# Mutating a nanobody against a DUF1659 protein

A lone tyrosine on a strand was the only aromatic residue in the modelled binding site of the DUF1659 domain-containing protein from Eubacteriales. Helical and loop residues made up the rest. All structures here were computed, and every outcome reflects a predicted interface rather than a measured affinity.

Target: MAVVSTPNASSIKVKFDHGTDLNGDRVIKTKTYSSIKSGATNDNVMSVVIALSDLQQHTLCGTNRLDNSSLSE

Starting nanobody: QVQLVESGGGVVQPGRSLRLSCAASGFTDLPLFMGWYRQAPGKQRELVASIIPVLNDINYADSVKGRFTISRDNSKNTMYLQMNSLKPEDTAVYYCATITKSYRTGRIYRHWGQGTQVTVSS

Folding the sequences together gives this model.
């Protein structure tokens, strides 16, 4: 019996560079999106991320996708 | 061209409800962001509620959580904002907005409606 991989909800972390604070430290703010619709492609996710970056003034500096799958027989 | 038309605004007493509608025409594009903004006199336009379909995300401004509900009807290309327990501070022009990706060109477009006035006063 072959192993079956069942995809679960994915999450996305989107990072924006908020510049340097008064102490000289770089400020990176992260927004997490959980429960990404099944079947969302990386192209569609990045299109959303780009659209979200256009809604605010800070520079997009990273996008990470975390996929999760259940394995069963 | 995509056009957004808001409706449902008006004058109501505090504590009452209104339902705003945003009808879209000409959509063949991928919706990346759908939202309601408002602008009170002398203030900057603020995001009130949003749907990000690809990310399965619905978000609300803290000032309206628990009172307002955003929804959409894909079959009619219409987005709604149910506004309950209205307060005088909710008085503003309400705008619907979308960001879409053209299936034909891949370009991203932002669209705004013309706005509908909501006034909450005794």
């Amino acid at each position: 019996m072959a192993v079956v991989s069942t995809p679960n909800a994915s999450s996305i972390k989107v990072k924006f560079d908020h510049g340097t604070d008064l102490n000289g430290d770089r400020v990176i703010k992260t927004k997490t999106y959980s429960s990404i619709k099944s079947g969302a492609t990386n192209d569609n996710v990045m299109s959303v991320v780009i659209a979200l970056s256009d809604l605010q003034q800070h520079t997009l500096c990273g996008t990470n996708r975390l996929d999760n799958s259940s394995l069963s027989e | 061209q995509v056009q957004l038309v808001e409706s449902g605004g008006g004058v109501v007493q505090p504590g009452r409800s209104l339902r705003l509608s945003c009808a879209a025409s000409g959509f063949t594009d991928l919706p990346l962001f759908m939202g309601w903004y408002r602008q009170a006199p002398g203030k900057q336009r603020e995001l009130v509620a949003s749907i990000i379909p690809v990310l399965n995300d619905i978000n609300y401004a803290d000032s309206v959580k628990g009172r307002f509900t955003i929804s959409r009807d894909n079959s009619k290309n219409t987005m709604y904002l149910q506004m309950n327990s209205l307060k005088p501070e909710d008085t503003a022009v309400y705008y619907c907005a979308t960001i879409t990706k053209s299936y034909r060109t891949g370009r991203i477009y932002r669209h705004w409606g013309q706005g509908t006035q909501v006034t909450v006063s005794s």

Residues are numbered sequentially along each chain, not by an antibody scheme. Each mutant was built from and compared with the best design so far, called the reference.

## V54->D

Next to the reference, the V54->D mutant was predicted to bind worse. In CDR2, valine had rested against target N44, V45 and V48, whereas the mutant could not be placed reliably. Burying a charge beside the target's valines was probably costly, and binder V54 stayed.

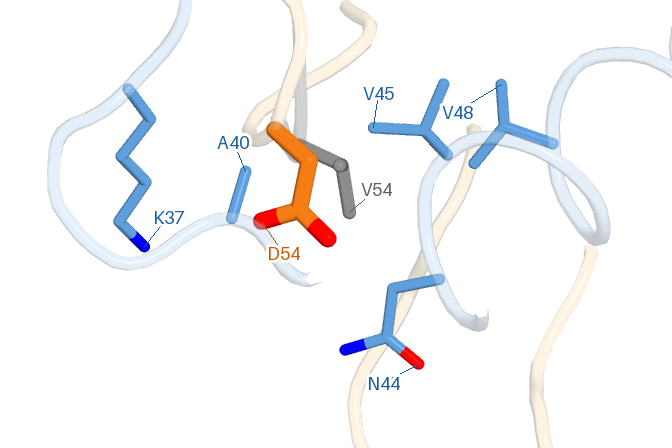
V54->D near target N44, V45 and V48, with the old side chain gray, the new one orange and target residues blue. These views use one predicted model apiece and draw its polar contacts as dashes; only those that persist from model to model count as bonds in the text.

## I99->V

Against the target, I99->V performed worse than the reference in the model. The CDR3 isoleucine had touched target A51 and L55, and no dependable pose emerged with valine. The shorter side chain may have reached this nonpolar patch less well. The reference was unchanged.

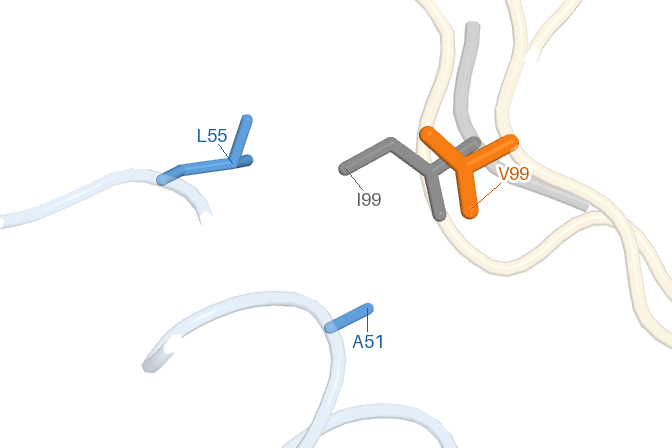
I99->V beside target A51 and L55.

## F33->W + V54->I

The prediction suggested that F33->W + V54->I bound more strongly than the reference. In CDR1, tryptophan kept phenylalanine's contact with target L55. Binder I54 still met target N44 and V48, lost V45, and formed a backbone-to-backbone hydrogen bond with K37. Larger hydrophobic side chains may have seated the loops better, though neither mutation could be credited alone. Both were carried forward.

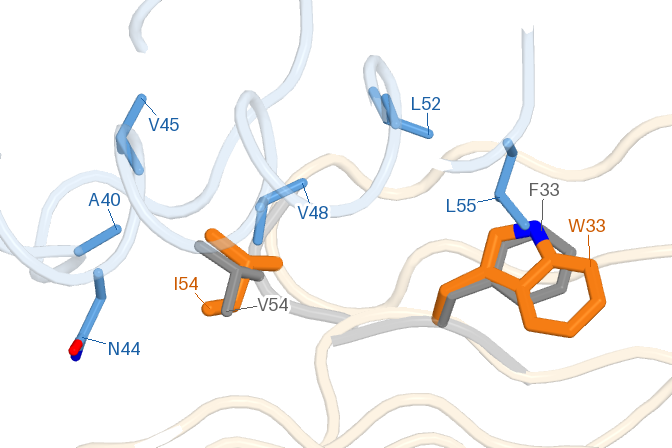
F33->W + V54->I with target N44, V45, V48 and L55.

## I99->Y

Compared with the reference, I99->Y was predicted to bind better. Tyrosine preserved the contacts with target A51 and L55, and also lay against D54 and hydrogen-bonded to it. Elsewhere, binder I52 reached target Y33, and binder K101 gained a hydrogen bond to target N44. A ring tipped with a hydroxyl seemed to suit this nonpolar patch bordered by an acid. Y99 joined the reference.

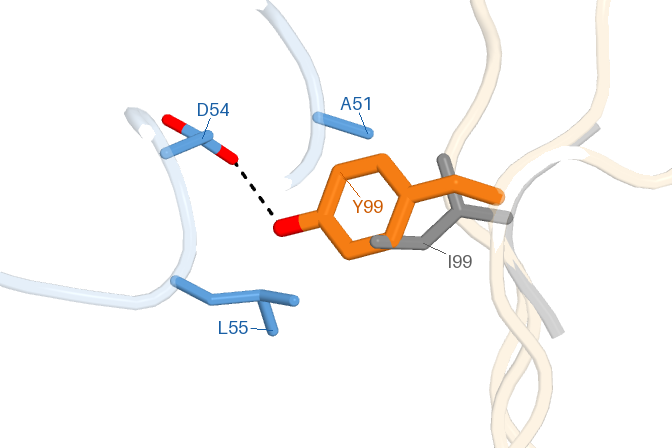
I99->Y beside target A51, D54 and L55.

## L30->R + N56->L

In the model, L30->R + N56->L performed on par with the reference. In CDR1, arginine only grazed target N44, where leucine had packed. In CDR2, L56 exchanged asparagine's hydrogen bond to the target S35 backbone for packing along S35, I36 and K37. Binder L55 lost target I12, and binder K101 lost its bond to target N44. Gains and losses may have cancelled, and neither mutation was kept.

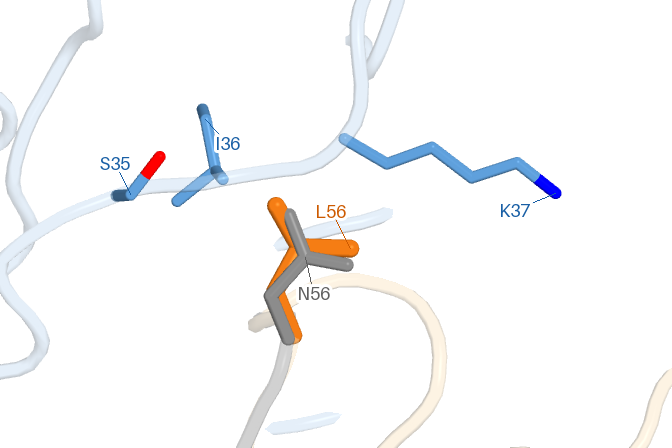
N56->L alongside target S35, I36 and K37.

## L55->F

It seemed from the prediction that L55->F bound more strongly than the reference. This CDR2 leucine had contacted target I12, Y33, I36 and V48. Phenylalanine traded I12 for V45 and kept the others, while binder N56 gained contact with target K37. The flat ring probably filled the hydrophobic space between strand, loop and helix more fully. F55 was carried forward.

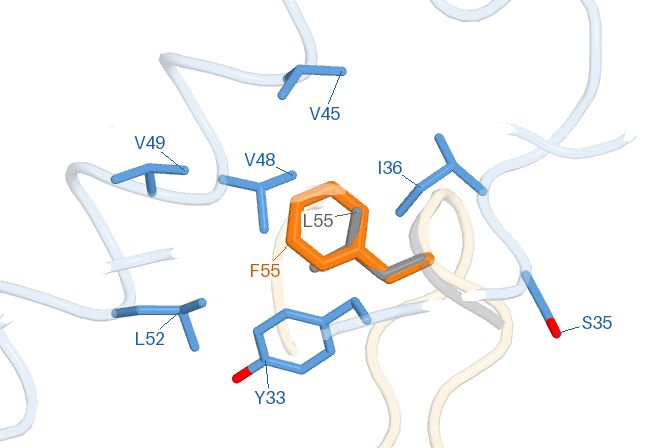
L55->F among target Y33, I36, V45 and V48.

## F55->I

Next to the reference, F55->I was predicted to bind far worse. Isoleucine retained target Y33 and I36 but no longer reached the helical V45 and V48. Binder N56 also lost its packing and hydrogen bond with target S35. Hydrophobicity alone was apparently insufficient without the right size and shape, so F55 remained.

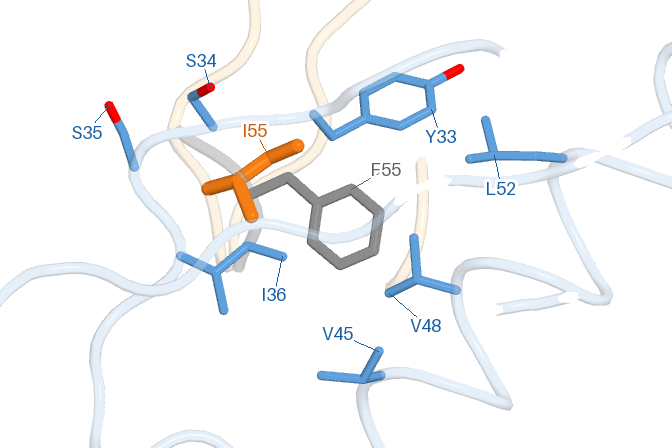
F55->I among target Y33, S35, I36, V45 and V48.

## K101->R + I108->H

Against the target, K101->R + I108->H was computed to perform far worse than the reference. In CDR3, arginine kept lysine's hydrogen bond to target S47 but lost that to N44. Isoleucine had leaned on target S47 and I50; histidine bonded to the S47 backbone and touched I50 and A51. Binder I54 replaced L30 against target N44, and binder I52 lost target Y33. The interface may have shifted unfavorably, but the mutations' effects could not be separated. Both were dropped.

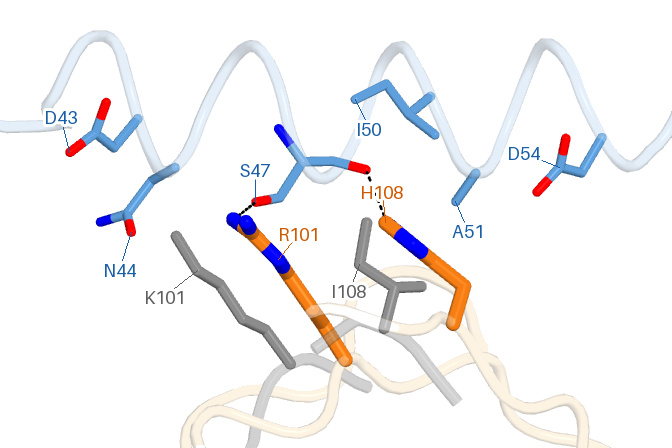
K101->R + I108->H with target N44, S47, I50 and A51.

## F55->Y

The model suggested that F55->Y bound far less strongly than the reference. Phenylalanine had nestled among target Y33, I36, V45 and V48, but tyrosine yielded no trustworthy pose. Its hydroxyl would plausibly have been crowded there, or buried without a hydrogen-bond partner. The reference kept F55.

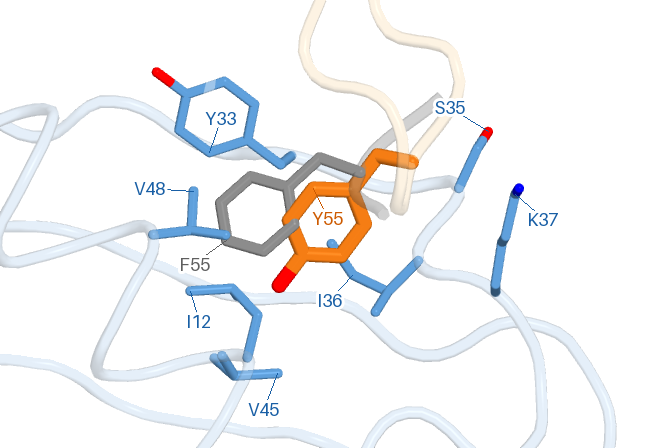
F55->Y laid onto the earlier design's pose, among target Y33, I36, V45 and V48.

## L32->D

Compared with the reference, L32->D was predicted to bind far worse. The CDR1 leucine had covered target S47, V48 and A51, of which aspartate retained only V48. Binder I54 gained contacts, but L30, I52 and N56 lost their respective contacts with target N44, Y33 and K37. A short, charged side chain probably covered this largely nonpolar helix face poorly. It was not adopted.

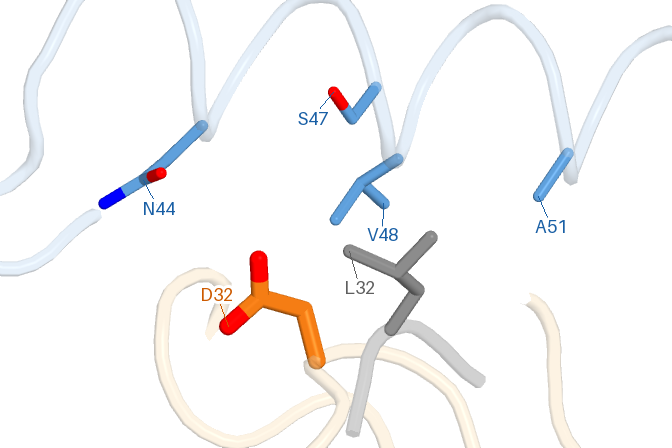
L32->D facing target S47, V48 and A51.

## L32->W

In the model, L32->W performed far worse than the reference. Leucine had fitted against target S47, V48 and A51, whereas the tryptophan mutant had no reliable placement from which to read contacts. Its indole may have been too bulky so close to the helix. Binder L32 stayed.

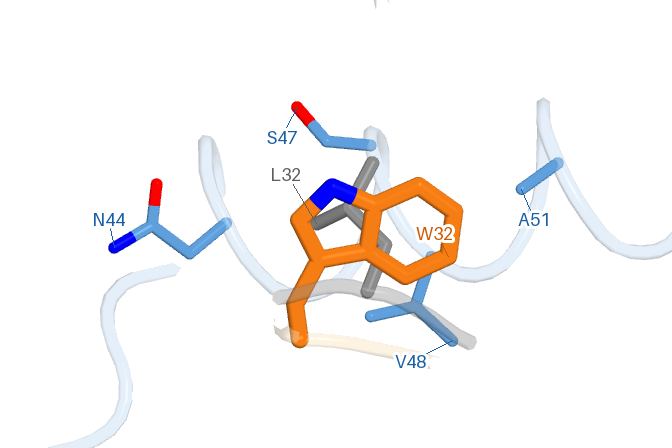
L32->W laid onto the earlier design's pose, facing target S47, V48 and A51.

## Y99->Q

It appeared from the prediction that Y99->Q bound less strongly than the reference. Glutamine touched only target A51, giving up L55 and the packing and hydrogen bond with D54. Binder W33 and Y37 picked up contacts with target D54, but binder I52 lost target Y33, V48 and L52. A flexible amide seemed a poor substitute for the phenolic ring, and Y99 remained.

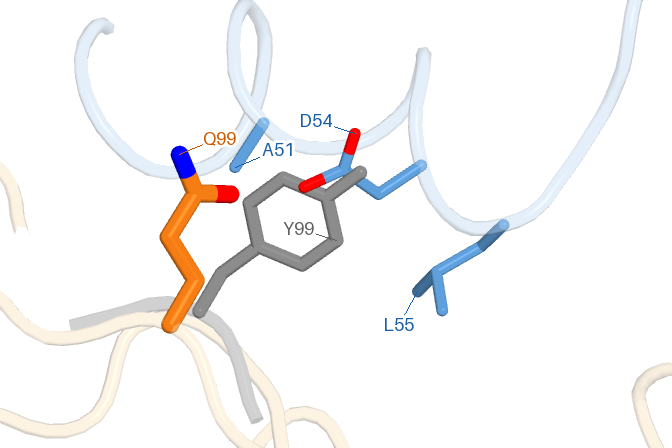
Y99->Q beside target A51, D54 and L55.

## I54->Q + K101->L

Next to the reference, I54->Q + K101->L was predicted to bind far worse. Binder I54 had touched target V48 and bonded to the K37 backbone, while binder K101 had hydrogen-bonded to target N44 and S47. The mutant's pose was uncertain. Glutamine brought polarity to a hydrophobic contact, and leucine's side chain could not hydrogen-bond, so either or both might have been responsible. Neither was kept.

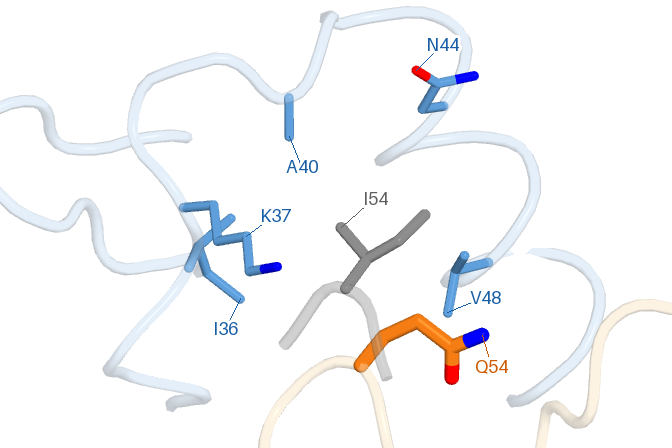
I54->Q near target K37, N44 and V48.

## Y99->E

Against the target, Y99->E was computed to perform far worse than the reference. In place of tyrosine's packing and hydrogen bond, glutamate set a negative charge near target D54. Binder I52 and N56 also lost contacts. Repulsion probably explained why this setback exceeded that with neutral glutamine. The reference was unchanged.

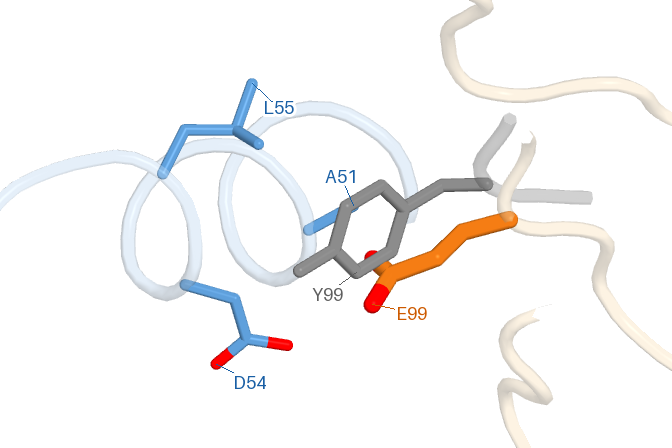
Y99->E beside target A51, D54 and L55.

## I54->L

The model suggested that I54->L bound about as strongly as the reference. Leucine preserved the backbone bond with target K37 and the contact with V48, adding A40, N44 and V45, while binder I52 lost target V48. Either aliphatic shape seemed acceptable, and the wider contact brought no evident advantage. I54 stayed.

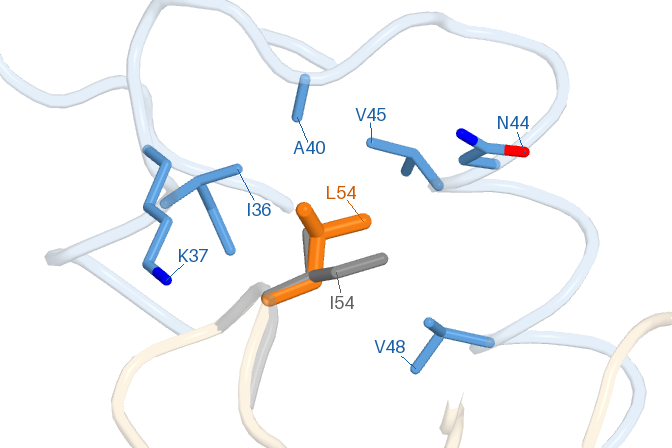
I54->L near target K37, A40, N44, V45 and V48.

## L30->Y + Y99->F

Compared with the reference, L30->Y + Y99->F was predicted to bind worse. Binder Y30 touched target N44 as leucine had. F99 still lay against target A51, D54 and L55 but lacked the hydrogen bond to D54. Binder I54 gained target N44 and V45, while binder L32 lost target A51. The missing hydroxyl was a plausible cause, although L30->Y could have contributed. Neither mutation was retained.

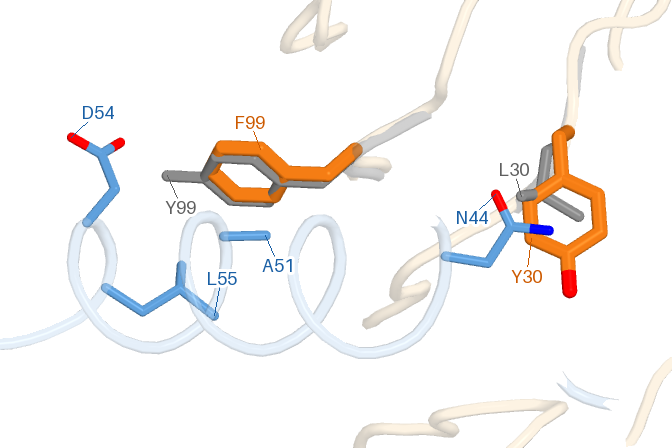
L30->Y + Y99->F with target N44, A51, D54 and L55.

## F33->W + V54->I + L55->F + I99->Y

The best design combined these mutations and was predicted to bind far better than the starting nanobody, with a confidently modelled interface.

Final nanobody: QVQLVESGGGVVQPGRSLRLSCAASGFTDLPLWMGWYRQAPGKQRELVASIIPIFNDINYADSVKGRFTISRDNSKNTMYLQMNSLKPEDTAVYYCATYTKSYRTGRIYRHWGQGTQVTVSS

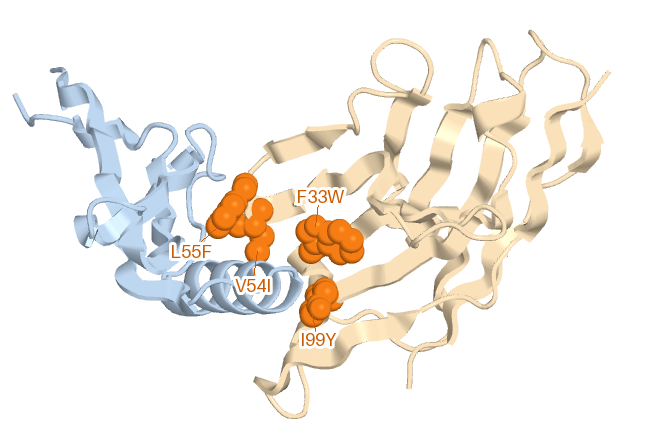
The whole final complex, with the target pale blue, the binder pale orange and side chains that differ from the start as orange spheres.

The predictions favored hydrophobic cover around target V48: a medium-sized leucine at binder position 32, isoleucine or leucine at 54 with its backbone bonded to target K37, and phenylalanine at 55. At binder position 99 they favored tyrosine, which spanned target A51 and L55 and hydrogen-bonded to D54. Binder W33, the hydrogen-bond donor K101 and the nonpolar I108 also lined the interface, though none was varied alone.

The predictions disfavored acidic residues at binder positions 32, 54 and 99, tryptophan at 32, isoleucine or tyrosine at 55, and valine or glutamine at 99. Overall, they favored closely fitted nonpolar side chains against the hydrophobic surface, with polar groups where the target offered a partner.